Designing an antibody against a Bartonella heavy-metal-associated domain

An aspartate in a loop just past the end of a helix sat at the center of this binding site, within reach of both antibody chains. It belonged to the target, a heavy-metal-associated domain-containing protein from an unclassified Bartonella. Every structure and every effect on binding described here was computed, and none was measured in an experiment.

Target sequence: MSENADIVFRVADMTCGHCVKSVTNAIVEALPNAIVKADVASHLVTVSGTQDAAKVKQAIIDADYTPEAV

Starting antibody Fv: VH: EVQLVESGGDLVKPGGSLKLSCAASGFIIRNDRMSWVRQTPDKRLEWVATILPAVDETYYPDTVKGRFTISRDNAKNTLYLQMSSLKSEDTAMYYCTRSERSPDRPGRGFDYWGQGTSVTVSS VL: NIMMTQSPSSLAVSAGEKVTMNCKSSQSLYSSSKGINDLAWYQQKPGQSPKLLIYWASTRYSGVPDRFTGSGSGTDFTLTISSVQTEDLAVYYCHQHLYVSRQTFGGGTKLEIK

The prefixes H: and L: mark the antibody's heavy and light chains, and residues without a prefix are the target's. Numbering is sequential along each chain and follows no antibody scheme.

In the starting model that aspartate, D64, formed salt bridges with H:R33 and L:K34, while the similarly charged L:D38 lay nearby. H:L52 and L:V100 rested against I61 on the adjoining helix, and CDR-L1 reached a second helix at S22, N25, A26 and E29. Each round edited the best design so far, called the reference, and was compared with it.

Round 1 combined H:L52Y, H:Y59Q, H:P106S and L:L98Y, and predicted binding was weaker. H:L52 in CDR-H2 had leaned on I61, whereas the other three residues only grazed the target. Tyrosine may have been too bulky for the leucine's place, but the variant could not be positioned reliably, so the cause remained open.

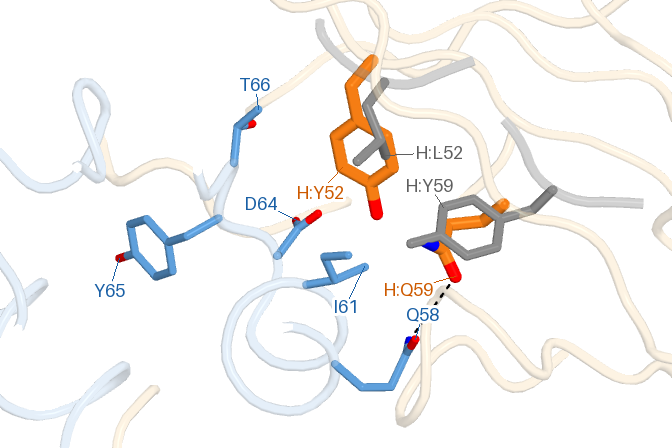
H:L52Y and H:Y59Q near Q58, I61 and T66, with old side chains in gray, new ones in orange and target residues in blue. In every panel, a dashed line is a polar contact in that particular model; the text follows the consensus of the predictions, so the two can differ.

Round 2 tried H:L52F, H:R101L, H:D104G and L:S32D, which made predicted binding much weaker. No dependable pose emerged, leaving only the old contacts as clues. H:R101 in CDR-H3 had hydrogen-bonded to Y65 and the D64 backbone, which a leucine side chain cannot do. L:S32 had bonded to E29, where an aspartate risked charge repulsion.

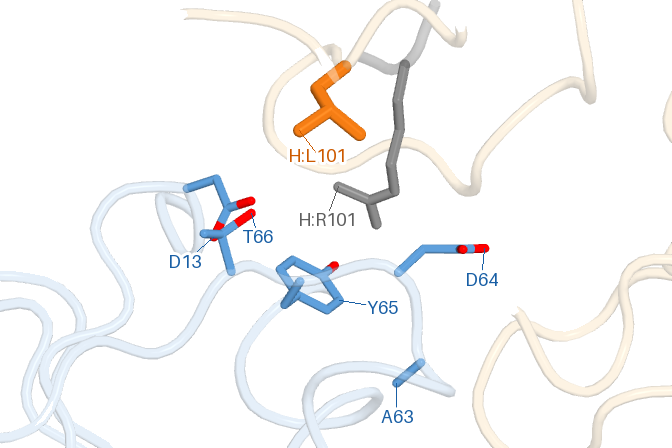
H:R101L beside D13, D64 and Y65.

With H:L52R, H:P53E, H:Y59F and L:S33G in round 3, predicted binding was again far weaker. L:S33 had nestled against N25 and A26, and glycine removed that side chain while probably loosening CDR-L1. Arginine also brought a charge to the position facing hydrophobic I61. Either could have hurt, though the new pose was too uncertain to tell.

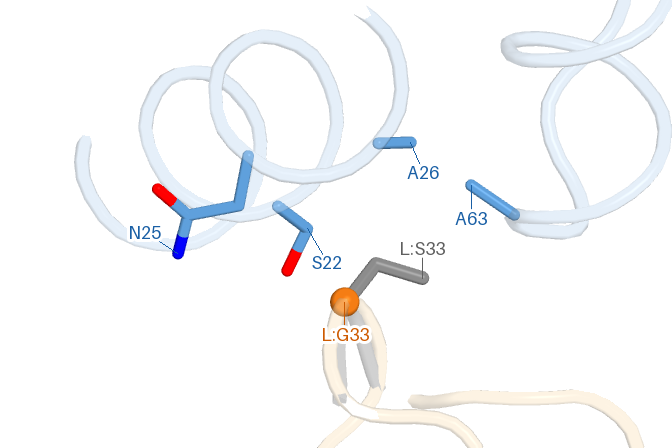
L:S33G near S22, N25 and A26, with the variant laid onto the reference's pose.

Round 4 made the single edit H:P106R, and predicted binding became much weaker. This CDR-H3 proline had only brushed D64, so its contacts did not explain the loss, and the variant had no reliable pose. Because proline restricts the backbone, it may have held the loop in a useful shape. The starting design remained the reference.

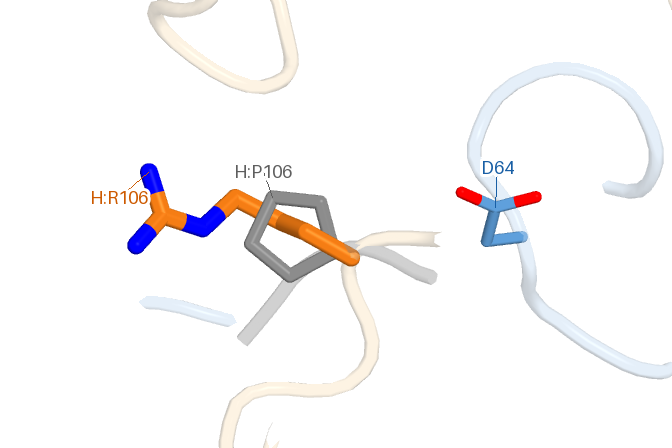
H:P106R beside D64.

Round 5 changed the next residue with H:G107L, and predicted binding was stronger. The leucine kept glycine's backbone hydrogen bond to D64 and added a side chain that lay against the same residue. That closer fit apparently outweighed the loss of the H:R33 salt bridge to D64 and the H:P103 backbone bond to Y65. This variant became the reference.

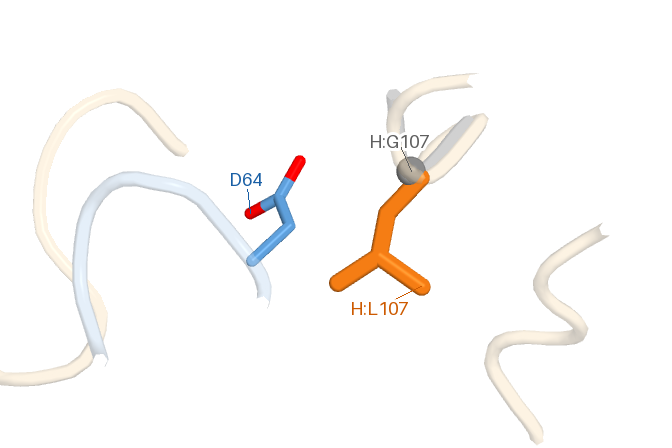
H:G107L beside D64.

Round 6 paired H:N31D with L:S33A and gave stronger predicted binding, so both were kept. H:31 in CDR-H1 had no lasting contact before or after. The alanine, like the serine, met N25 and A26 and bonded to S22 through its backbone. A methyl group may have suited that snug spot better than a hydroxyl, but the unchanged contacts could not assign the gain to either edit.

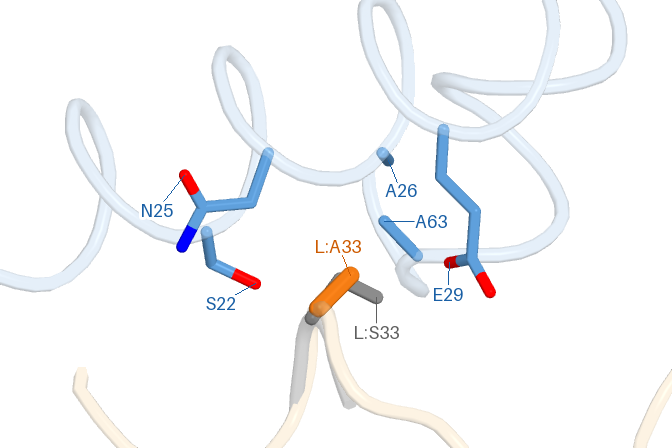
L:S33A among S22, N25 and A26.

Round 7 introduced H:D31F and H:G109A along with the reversions H:L107G and L:A33S. Predicted binding was far weaker, and the variant's placement was uncertain. Losing the leucine against D64 plausibly contributed, given round 5. H:D31 and H:G109 had made no persistent contact, though replacing them could have reshaped their loops.

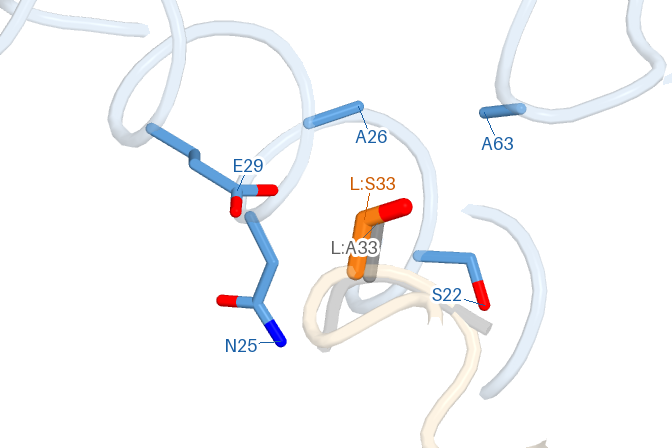
L:A33S among S22, N25 and A26.

Round 8 tested H:Y59V alone and left predicted binding about the same. In the reference this CDR-H2 tyrosine had come to rest on I61, a contact the shorter valine did not keep. Elsewhere H:R33 gained a bond to the Y65 backbone and H:P103 met D13, while H:R101 lost its bond to Y65. These shifts may have balanced out, and the edit was not kept.

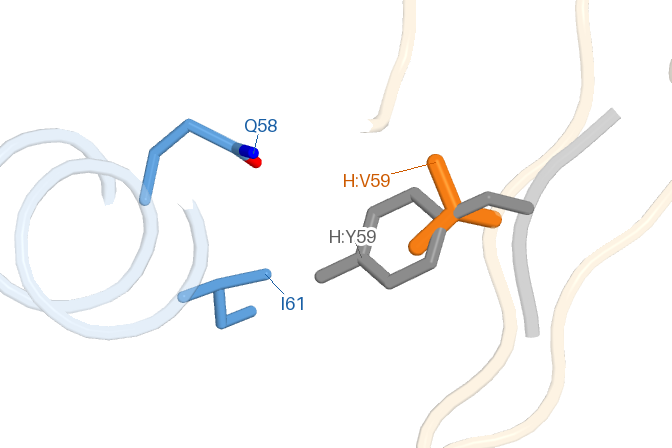
H:Y59V near Q58 and I61.

Round 9 brought H:L52S, H:V55I, H:R101L and L:Y99W, with much weaker predicted binding. By then H:L52 touched both I61 and T66, and H:R101 had a salt bridge to D13 besides its contacts with D64 and Y65. Serine offered less nonpolar surface, and leucine offered no charge. The other edits enlarged residues lying against T66 and E68 (H:V55) and D62 (L:Y99). Without a trustworthy pose, all remained possible causes.

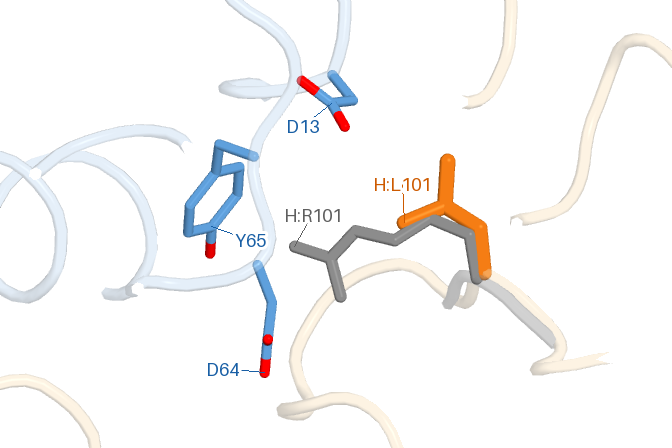
H:R101L near D13, D64 and Y65, with the variant laid onto the reference's pose.

After H:R33Y, H:P53E, L:Y99F and L:V100I in round 10, predicted binding was far weaker, and no clear pose was found. H:R33 in CDR-H1 had hydrogen-bonded to the I61 backbone. Removing its positive charge while adding a glutamate near T66 probably suited this acidic surface poorly. The two CDR-L3 edits, next to I61 and D62, were chemically milder but could not be ruled out.

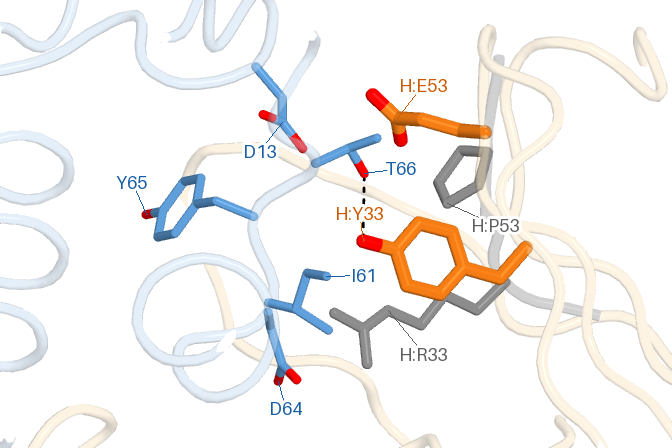
H:R33Y and H:P53E near I61, D64 and T66.

Round 11 combined H:R30N, H:Y59V, L:Y61E and L:H97R. Predicted binding was stronger, and all four entered the reference. L:H97 in CDR-L3 had made no stable contact, but the longer, positive arginine formed a salt bridge with D64. H:R33 also regained its bridge to D64 and bonded to the Y65 backbone, although H:R101 and L:Y99 lost contacts. The new charge pair was the likeliest explanation, since H:30 and L:61 stayed off the target and H:Y59V, which now just skimmed I61, had been neutral alone. Still, L:H97R was not tested by itself.

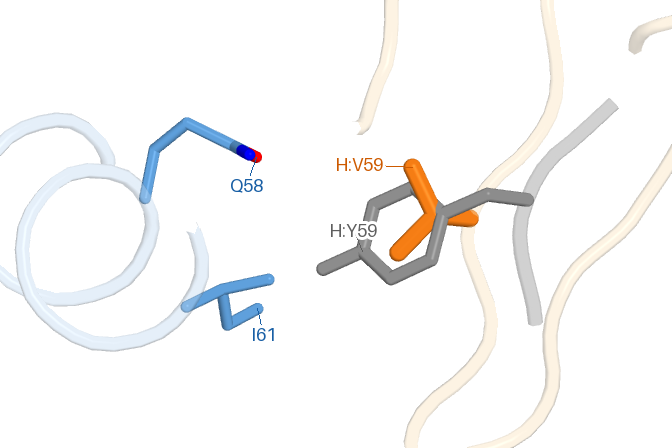
H:Y59V beside Q58 and I61.

Round 12 made L:S32K, L:K34S, L:R97H and L:S101Q, and predicted binding turned much weaker. D64 lost its salt bridges to L:K34, L:R97 and even the unedited H:R33, and neither the new serine nor the histidine held a contact. The lysine at L:32 lay against E29 without the earlier hydrogen bond, while L:101 remained marginal. Stripping positive partners from D64 was probably the main cost.

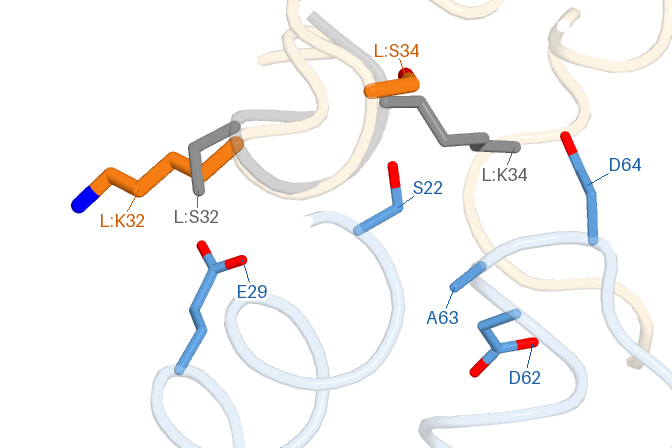
L:K34S and L:S32K near E29, D62 and D64.

Round 13 tried H:R108V, L:E61Y, L:R97K and L:V100T, and predicted binding was essentially unchanged. Lysine preserved the salt bridge to D64, suggesting that either long, positive side chain could serve at L:97. Threonine kept valine's contacts and added hydrogen bonds to D62 and the I61 backbone, while the other two positions stayed clear of the target. The contacts did not explain why the added bonds brought no net gain, and the reference stood.

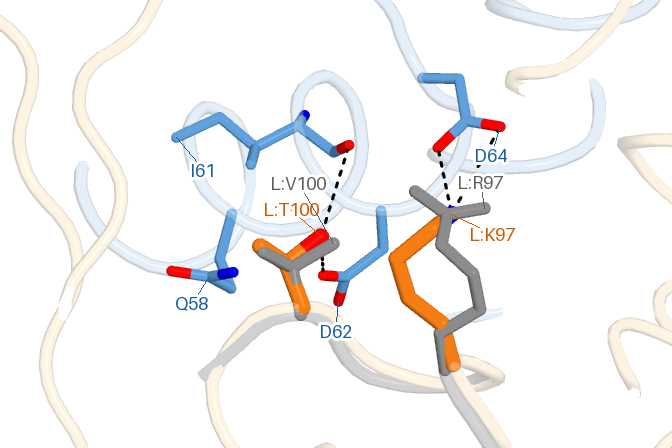
L:V100T and L:R97K near I61, D62 and D64.

In round 14, H:L107G, L:A33S, L:K34R and L:R97H produced far weaker predicted binding. D64 lost the leucine's packing and its salt bridges from the light chain. Although arginine kept the charge at L:34, it bonded to the A63 backbone instead. The backbone bond from L:33 moved from S22 to H18, and H:R33 let go of the I61 and Y65 backbones. The interface seemed to have shifted as a whole, so no single edit could be blamed.

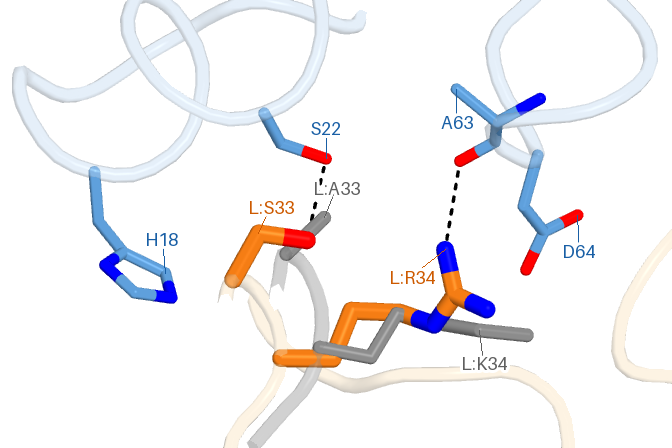
L:K34R and L:A33S near H18, S22, A63 and D64, with the reference antibody laid onto the new pose.

Round 15 applied H:A54G, H:V59I, L:L29V and L:V100T. Stronger predicted binding made this the new reference. Isoleucine, a carbon larger than valine, restored packing between H:59 and I61. The threonine at L:100 gave up valine's contact with I61, kept the backbone bond to D62 and added hydrogen bonds to Q58 and D62. The two edits may have complemented each other, one covering the nonpolar patch and the other its polar rim. H:54 and L:29 had no steady contacts, though indirect effects were possible.

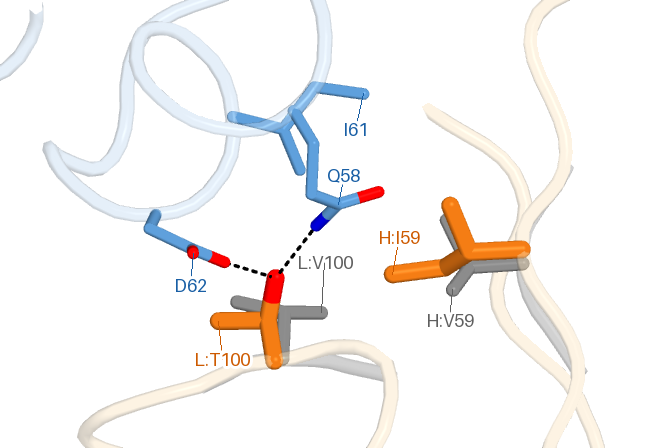
L:V100T and H:V59I near Q58, I61 and D62.

Round 16 introduced H:R33H, H:V55Q, H:L107A and L:K34D, and predicted binding was much weaker. Histidine scarcely reached D64, and alanine kept the backbone bond to it but lost leucine's packing. The aspartate at L:34 left D62, A63 and D64 for H18 and S22, plausibly repelled by the acidic patch, and its CDR-L1 neighbors lost their bonds to S22 and E29. Glutamine at H:55 still lay against T66 and E68. None of these edits was kept.

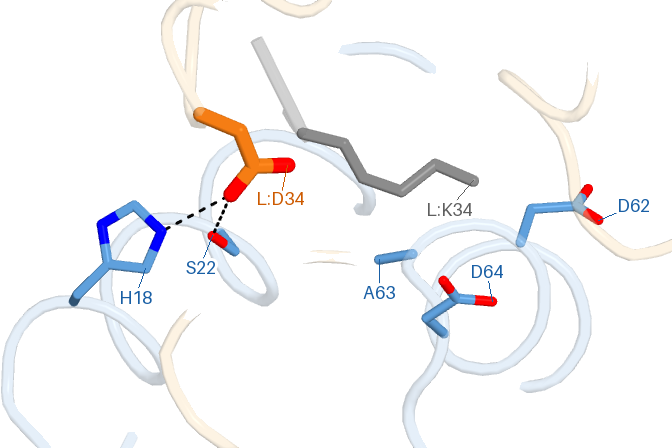
L:K34D with H18, S22, D62 and D64.

The best design overall came from round 15, with a confidently modelled interface and far stronger predicted binding than the start. It carried H:R30N, H:N31D, H:A54G, H:Y59I, H:G107L, L:L29V, L:S33A, L:Y61E, L:H97R and L:V100T.

Final design: VH: EVQLVESGGDLVKPGGSLKLSCAASGFIINDDRMSWVRQTPDKRLEWVATILPGVDETIYPDTVKGRFTISRDNAKNTLYLQMSSLKSEDTAMYYCTRSERSPDRPLRGFDYWGQGTSVTVSS VL: NIMMTQSPSSLAVSAGEKVTMNCKSSQSVYSSAKGINDLAWYQQKPGQSPKLLIYWASTRESGVPDRFTGSGSGTDFTLTISSVQTEDLAVYYCHQRLYTSRQTFGGGTKLEIK

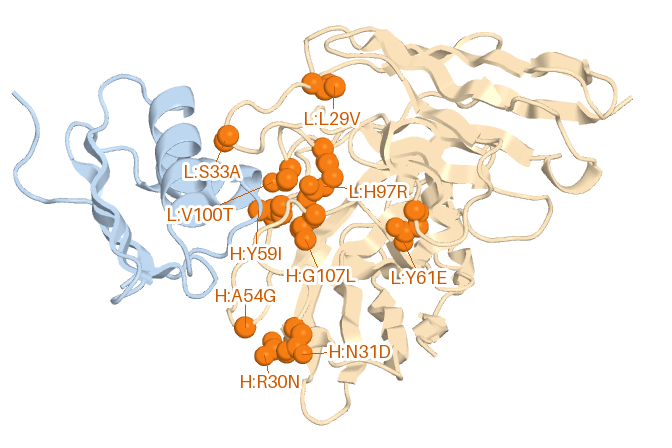
The whole final complex, with the target in pale blue, the antibody in pale orange and side chains that differ from the start as orange spheres.

Above all, the predictions favored surrounding D64 with long, positive side chains: arginine at H:33, lysine at L:34, and arginine or perhaps lysine at L:97. Leucine at H:107 packed against the same aspartate and was the only improvement shown by a lone edit, while H:R101 held the D64 backbone.

Around that center, the models favored aliphatic residues at H:52, H:55 and H:59 over I61 and T66, with H:E57 paired to K57 and threonine at L:100 bonding to Q58 and D62. On the second helix, the favored design placed a small alanine at L:33 against N25 and A26, and a serine at L:32 bonding to E29. Most of these preferences came from grouped edits and were less certain individually. The changes to avoid, by these predictions, were removing or reversing positive charge near D64, shrinking H:L107, replacing H:P106 with arginine and, more tentatively, substituting H:L52 or H:R101.